Side-chain replacements in a minibinder for nicotinate-nucleotide adenylyltransferase

The target was nicotinate-nucleotide adenylyltransferase from Ulvibacterium marinum.

Target sequence: MVSFGFAQNSNADLDFYKYRELDISGSNHKYLYEVQDVVTPRRVKYLENGVTNWNVLASKEFVGRKDETFKVTFKLKDGNIYALYGSNGSIVSAIERFSNFAMPKSVGNDIIKQYPDWNIVKNRYSILYHHGDGTKRRFKVLIQKGDRKKWLKIDSSGKIA

Starting binder sequence: DDFFPEEKLEVSQDFAGLRFELDIYPTDDGVIIAIKVYKNGKLVAALMMPIKFSEDDFDFLFKKTPKLMFELARKYFRQ

Co-folded model of the target and the binder:
Amino acid sequence: MVSFGFAQNSNADLDFYKYRELDISGSNHKYLYEVQDVVTPRRVKYLENGVTNWNVLASKEFVGRKDETFKVTFKLKDGNIYALYGSNGSIVSAIERFSNFAMPKSVGNDIIKQYPDWNIVKNRYSILYHHGDGTKRRFKVLIQKGDRKKWLKIDSSGKIA
Amino acid sequence: DDFFPEEKLEVSQDFAGLRFELDIYPTDDGVIIAIKVYKNGKLVAALMMPIKFSEDDFDFLFKKTPKLMFELARKYFRQ
């Protein structure tokens, strides 16, 4: 059987029922500091902020039996973040895959400066994050001039490597 | 600058034998949240809620939406 609920309006309605206020800012800010830098595209940052703020715990009564992990998938048109949260709501790992997104202007300008007769065709941005093990980042841009194609690797400072 | 998604955001999560599927649709001054709860592949609960907010409400949305999801599904956890 399907139950339908239709709630009208405002944040006040969300505040009424016995919600525990949860403070997840401390532990999940480590994820955010690790994955975001000057080359992180705006839409990727947007989704990463959401992942950081996603409160996977409803109540200790529902999750108090064992060390359970929670897989949460966040998807946009440009790509996704696949996040694994631990039983305390902290992010254990995340895989981020994005393609053909709008790049930061500094990255695009550097490419045009070094390859002025080439066209930017596509891009790929990925992150593998593990708490305690660091972050592996890959940023690649495909450029093309006629029949010639070349993949450019972009480093963490936004420069062609 | 803009913390709202410019297109539909899809979130999915499994918990306690339930699957939660969430769509967040942007509107001019907020979002529409659509939550669906499945048990054993069958839709057992759903909620659609328009929310109007200022910029400060975006972080509130992500902090509060999981709790709303779990309240919608509360009776199905105990079984």

All structures and binding effects described here were predicted by computer, not measured in a laboratory.

The first design combined F3Y, F4Q and L22R, and computed binding went down sharply. No reliable complex emerged. Originally, the binder's loop residues Phe3 and Phe4 had made backbone hydrogen bonds to target Tyr46, while its strand residue Leu22 lay against target Trp54. Burying arginine's charge there may have been costly, though it was not tested alone. The starting binder remained the running best.

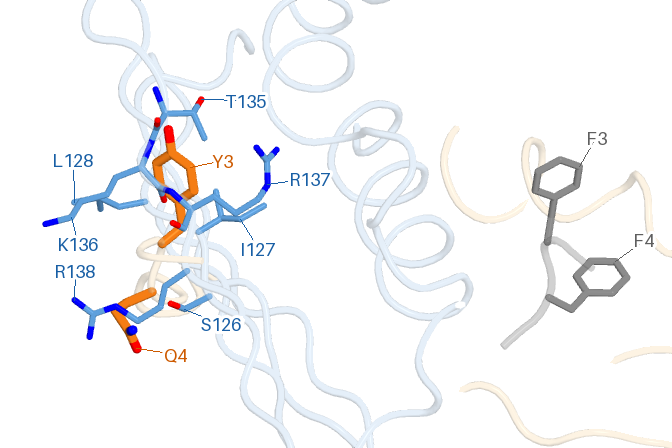
F3Y and F4Q laid onto the earlier pose, with old side chains gray, new ones orange and target residues, including Ile127, Leu128 and Arg137, blue. Only one of the repeated predictions is pictured each time, with dashes for its possible hydrogen bonds; the text goes by what most predictions agree on, which may be fewer bonds.

F3L alone gave a better predicted binder and became the running best. The binder's Phe3 had rested on target Tyr46 and hydrogen-bonded to it, whereas leucine only grazed target Arg42. These sparser contacts did not explain the gain.

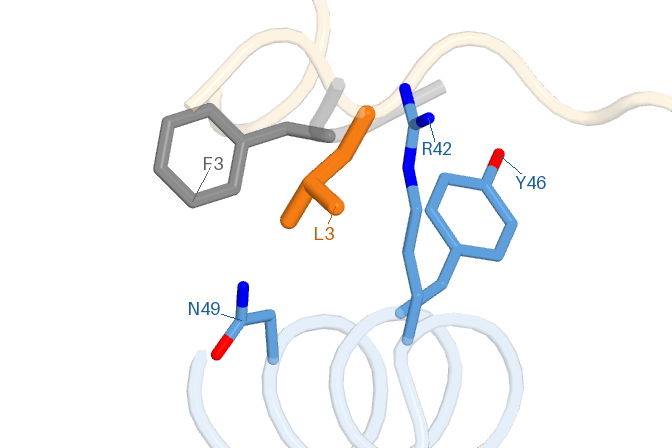
F3L with target Arg42, Tyr46 and Asn49.

With P5E, E10K and F60W together, computed binding fell, and the replacements were dropped. Binder position 5 lost its contact with target Tyr46, and helix position 60 its contact with target Arg20. The binder's Lys10 kept the backbone hydrogen bond to target Lys75, but may have brought like charges close together.

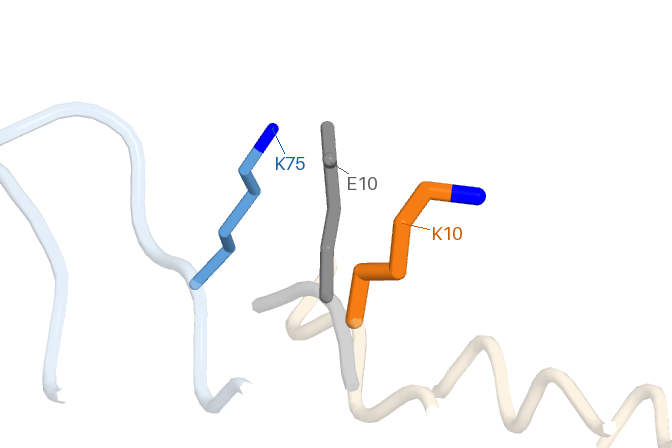
E10K with target Lys75.

Next came D1L, D2M and A16R, which raised computed binding and were carried forward. The binder's Leu1 made no lasting contact, and its Met2 just brushed target Tyr46. At binder loop position 16, alanine had scarcely reached target Val63. Arginine hydrogen-bonded to that residue's backbone and formed a salt bridge with target Glu68, despite lying against the like-charged target Arg65. This long, charged side chain was a plausible source of the gain, but was not isolated.

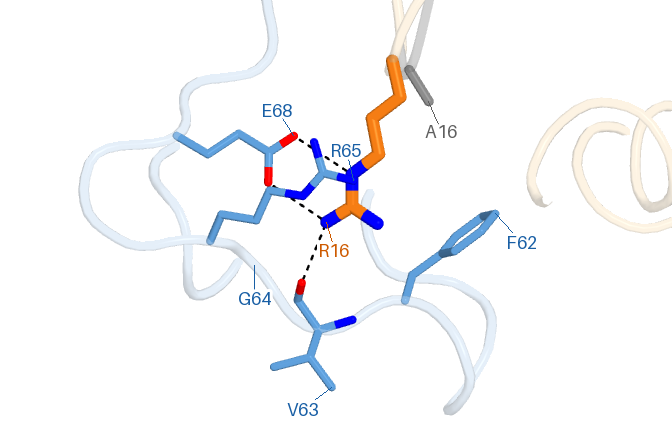
A16R, with the old binder laid onto the new pose, near target Val63, Arg65 and Glu68.

E10P, L43V and D56E made a far poorer predicted binder, with no dependable placement on the target, and were discarded. The binder's Glu10 had paired through its backbone with target Lys75, its Leu43 had touched target Val2, and its Asp56 had no regular partner. Proline lacks an amide hydrogen and fits strands badly, so disrupted pairing was one likely cause.

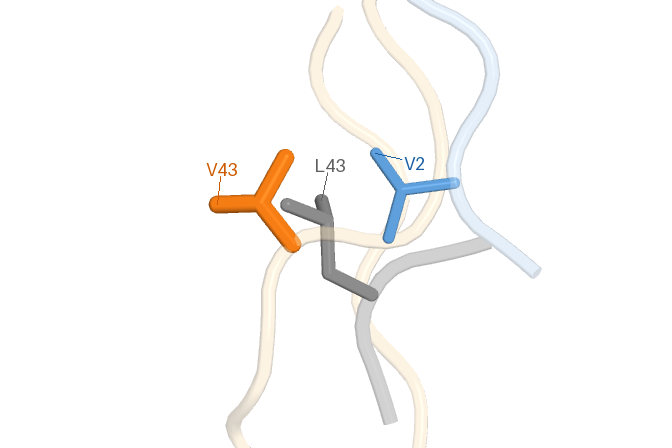
L43V laid onto the earlier pose, with target Val2.

Q13F left computed binding about the same and was not adopted. Glutamine at this binder strand position had hydrogen-bonded to target Trp54 and touched target Val72. Phenylalanine traded the bond for nonpolar contact with target Trp54, Phe70 and Val72. Elsewhere, backbone pairing with target Ser3 and Gly5 was lost, perhaps offsetting any benefit.

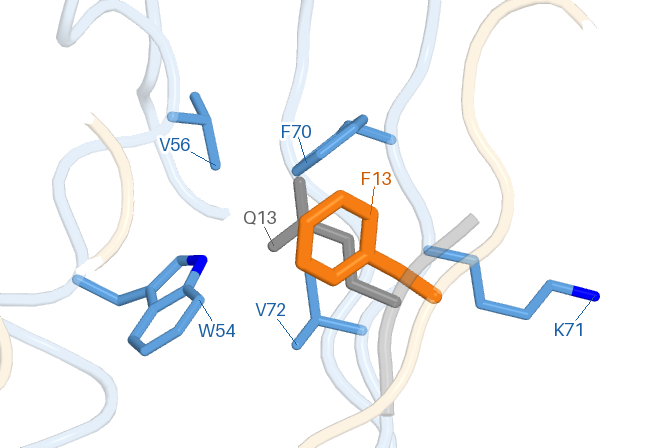
Q13F with target Trp54, Phe70 and Val72.

Computed binding also held steady with F15L, so the running best stood. The binder's Phe15 had lain against target Phe62 and Phe70, and leucine retained only the latter. A smaller hydrophobic side chain apparently sufficed at this strand position.

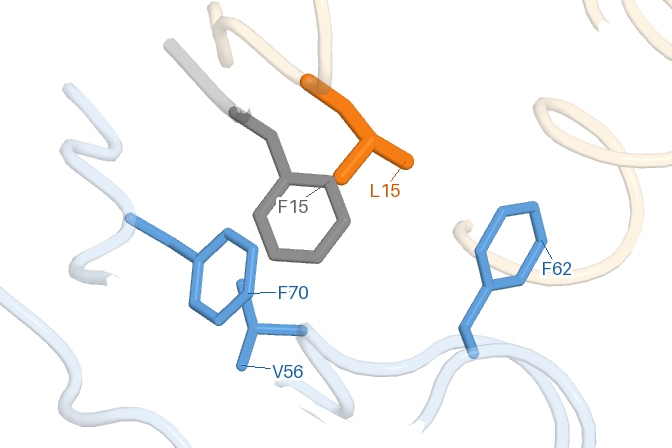
F15L with target Val56, Phe62 and Phe70.

Tried by itself, F4Q produced a better predicted binder and was kept. By now the binder's Phe4 had no persistent target contact. Glutamine lightly touched target Arg43, and the binder's Met2 gained a backbone hydrogen bond to the same residue. A polar side chain may have suited this loop better than an unengaged ring. The first design had also contained F4Q, so a group's result evidently need not apply to each member.

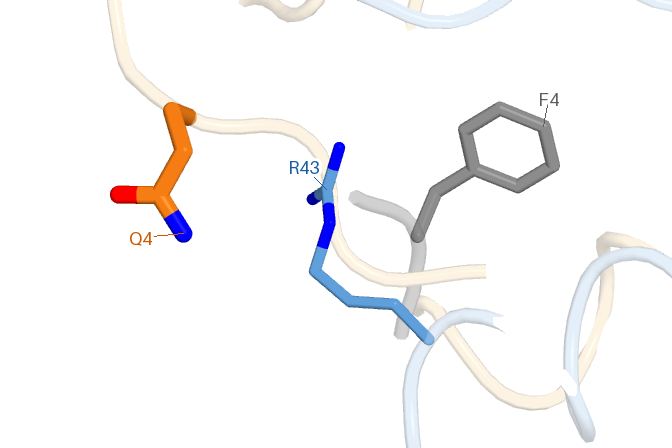
F4Q, with the old binder laid onto the new pose, beside target Arg43.

The combination of L1K, A46L and F62E lowered computed binding and was set aside. The binder's Lys1 reached target Arg42, but its position 46 lost backbone pairing with target Ser3 and Gly5. On the binder's helix, Phe62 had nestled against target Gly50, Trp54 and Phe74, whereas glutamate only hydrogen-bonded to target Asn53. Either the lost pairing or the lost nonpolar contact could have mattered.

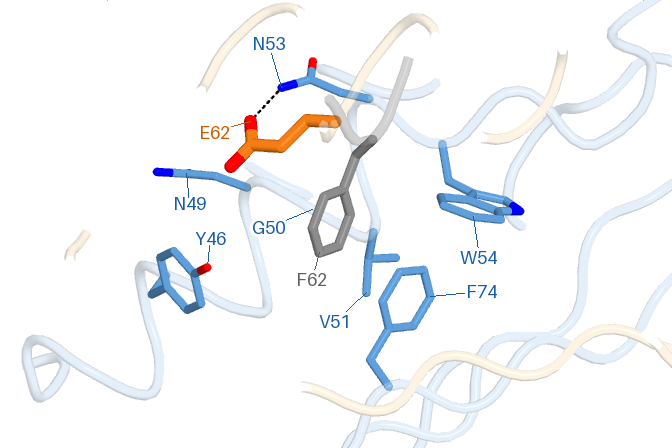
F62E with target Gly50, Asn53, Trp54 and Phe74.

Computed binding dropped steeply with L9N, D59Q and R74L, and no credible complex was found. The binder's Leu9 had rested against target Leu76, its Asp59 had skimmed the target helix around Asn53, and its Arg74 had formed a salt bridge with target Glu61. Removing a hydrophobic contact and a charge pair together probably contributed. None of these replacements was retained.

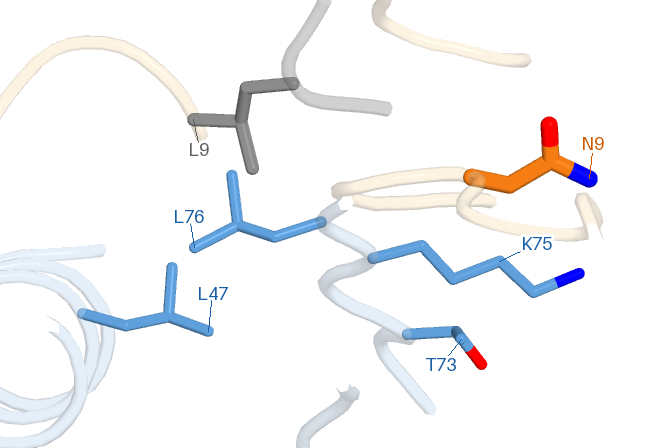
L9N laid onto the earlier pose, with target Leu47, Lys75 and Leu76.

A design carrying R16A, V44R and F53H was a poorer predicted binder than the running best, which stayed in place. The binder's Ala16 touched target Phe62 but gave up the salt bridge to target Glu68 and the hydrogen bond to target Val63. Binder position 44 lost its backbone pairing with target Ser3, and position 53 remained out of contact. The result fitted a useful role for arginine at 16 without proving it.

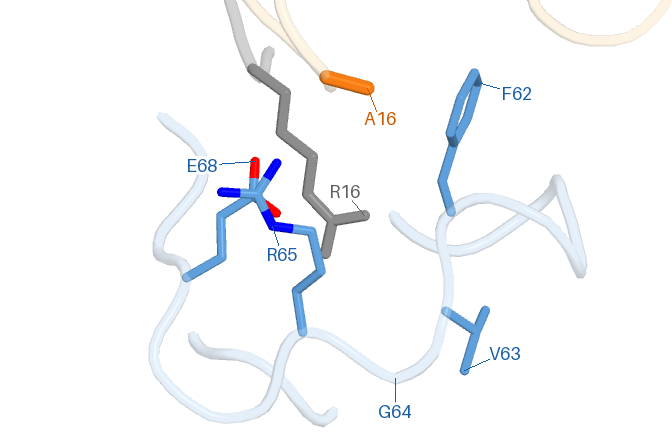
R16A with target Phe62, Val63, Arg65 and Glu68.

F60M made no appreciable difference to computed binding and was not taken forward. Like phenylalanine, methionine on the binder's helix lay against target Phe16, Tyr19 and Arg20, suggesting that a flexible nonpolar chain could stand in for the ring.

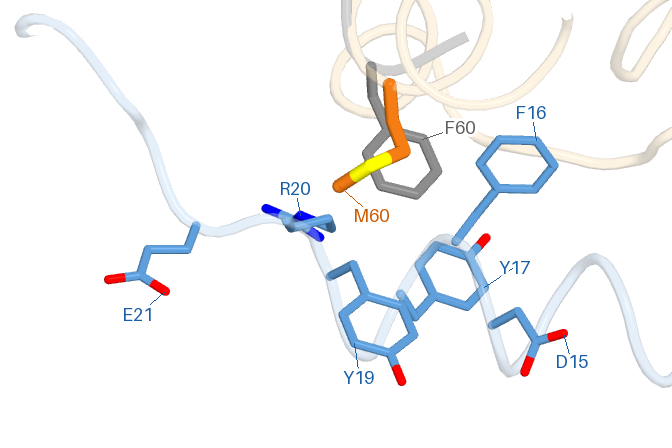
F60M with target Phe16, Tyr19 and Arg20.

Q13Y, F15W and F53I together left both computed binding and the running best essentially unchanged. The binder's Tyr13 gave up the hydrogen bond to target Trp54 and touched target Phe62 and Val72. Its Trp15 kept the contacts with target Phe62 and Phe70, and its Ile53 had no steady partner. This patch seemed to accept larger rings without rewarding them.

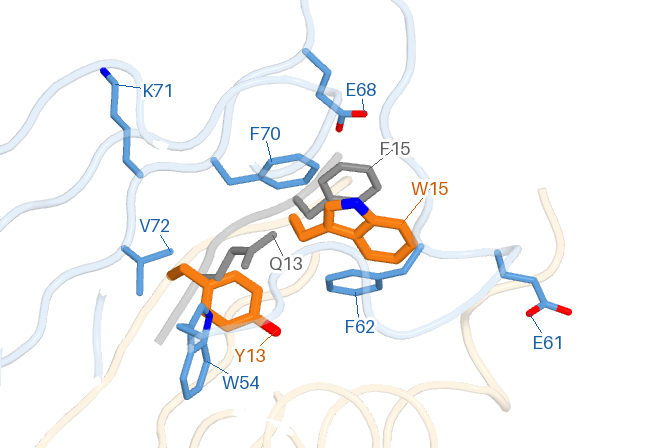
F15W and Q13Y with target Trp54, Phe62, Phe70 and Val72.

E10W, L22I and F62Y yielded a much poorer predicted binder and were rejected. The binder shifted on the target. Its Trp10 kept the backbone bond to target Lys75, but its Ile22 hardly reached target Trp54. Its Tyr62 left the site formed by target Gly50, Trp54 and Phe74, and only glanced off target Tyr46 and Leu47. Even modest changes in shape or polarity may have been too much around that tryptophan, although the shift prevented assigning blame.

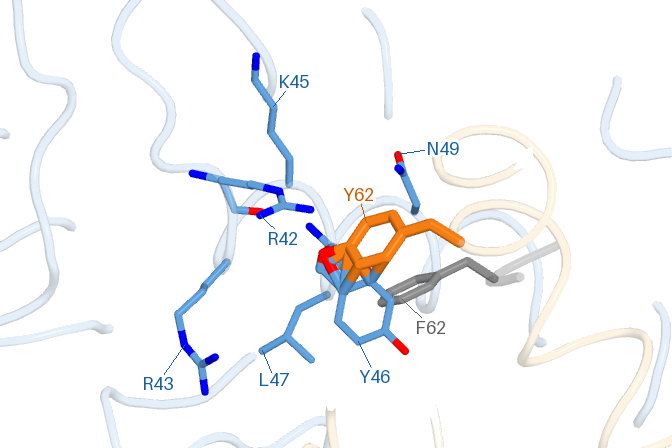
F62Y, with the old binder laid onto the new pose, near target Arg43, Tyr46 and Leu47.

After K8E, Q13R and M48L, computed binding went far down, and the binder's position became uncertain. Previously its Lys8 had brushed target Lys75 and Leu76, its Gln13 had hydrogen-bonded to target Trp54, and its Met48 had paired with the backbone of target Gly5. Arginine at 13 may have suited the nonpolar surroundings badly, but the causes could not be separated. The running best was retained.

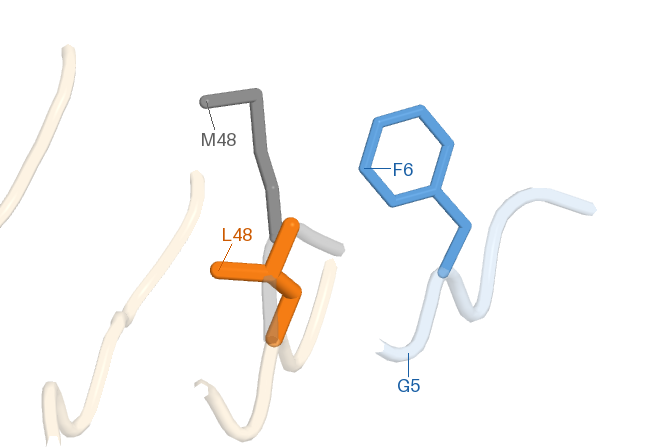
M48L laid onto the earlier pose, with target Gly5 and Phe6.

K63M was neither a better nor a poorer predicted binder and was not kept. Lysine on the binder's helix had only fringed target Asp23, Asn53 and Asn55. Methionine settled against target Asn53, but the binder's Leu22 lost contact with target Trp54, a possible trade-off.

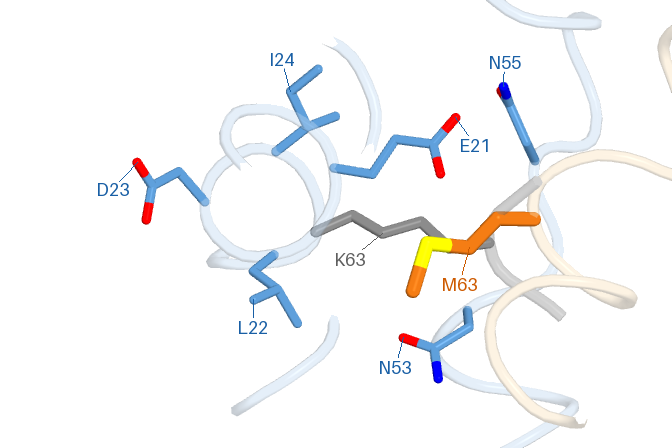
K63M with target Asp23, Asn53 and Asn55.

With M2R, Q13F and F77L, computed binding went up, giving a new running best. The binder's Arg2 kept the backbone bond to target Arg43 while losing contact with target Tyr46. Its Phe13 lay against target Trp54 and Val72 in place of glutamine's hydrogen bond, and its Leu77 preserved the contact with target Phe62. The hydrogen bond from binder Arg16 moved from the backbone of target Val63 to that of Phe62. Since Q13F alone had been neutral in an earlier design, the gain may have come from the other replacements or from the combination.

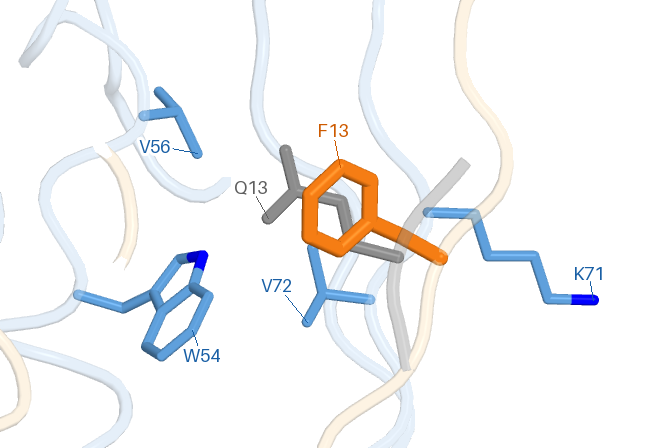
Q13F with target Trp54, Val56 and Val72.

K8L sent computed binding down and was dropped. Lysine in this binder loop had only grazed target Lys75 and Leu76, and leucine did little more, also brushing target Lys77. The local contacts offered no clear explanation, though a largely exposed position may prefer a polar side chain.

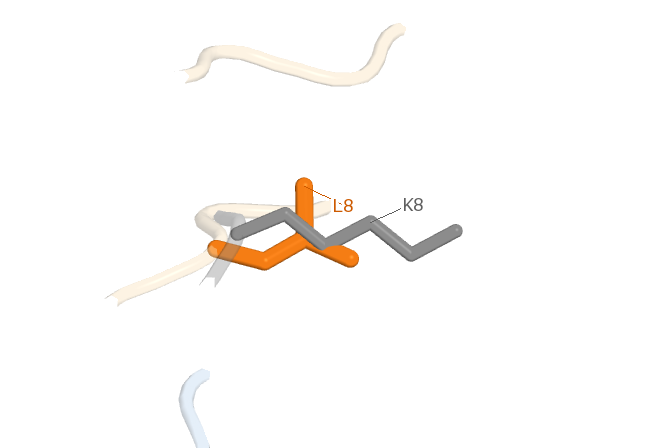
K8L, with no target residue close enough to be drawn.

The best design overall carried D1L, D2R, F3L, F4Q, Q13F, A16R and F77L. It was a far better predicted binder than the start, with a confidently modelled interface.

Final binder sequence: LRLQPEEKLEVSFDFRGLRFELDIYPTDDGVIIAIKVYKNGKLVAALMMPIKFSEDDFDFLFKKTPKLMFELARKYLRQ

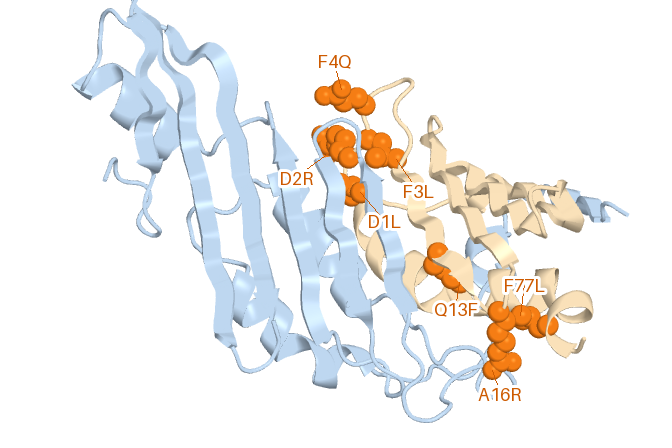
The final complex, with the target pale blue, the binder pale orange and side chains that differ from the start as orange spheres.

The predictions favored a binder that paired its strands with the target's backbone, through binder positions 10 and 12 at target Lys75 and Thr73, and 44 and 46 at target Ser3 and Gly5. They also favored nonpolar cover for target Trp54, supplied by binder Val11, Leu22, Phe62, Pro66 and Met69, and leucine at binder position 9 against target Leu76. Binder position 13 accepted glutamine or an aromatic ring, while 15 and 60 tolerated other hydrophobic residues. Binder arginines at 16 and 74, facing target Glu68 and Glu61, accompanied the better predicted binders, and leucine at 3 and glutamine at 4 each improved on phenylalanine.

The predictions argued against leucine at binder position 8. More tentatively, because these replacements came in groups, they argued against proline or bulkier side chains at the strand-pairing positions, charged residues beside target Trp54, and any departure from binder Leu9, Leu22 or Phe62.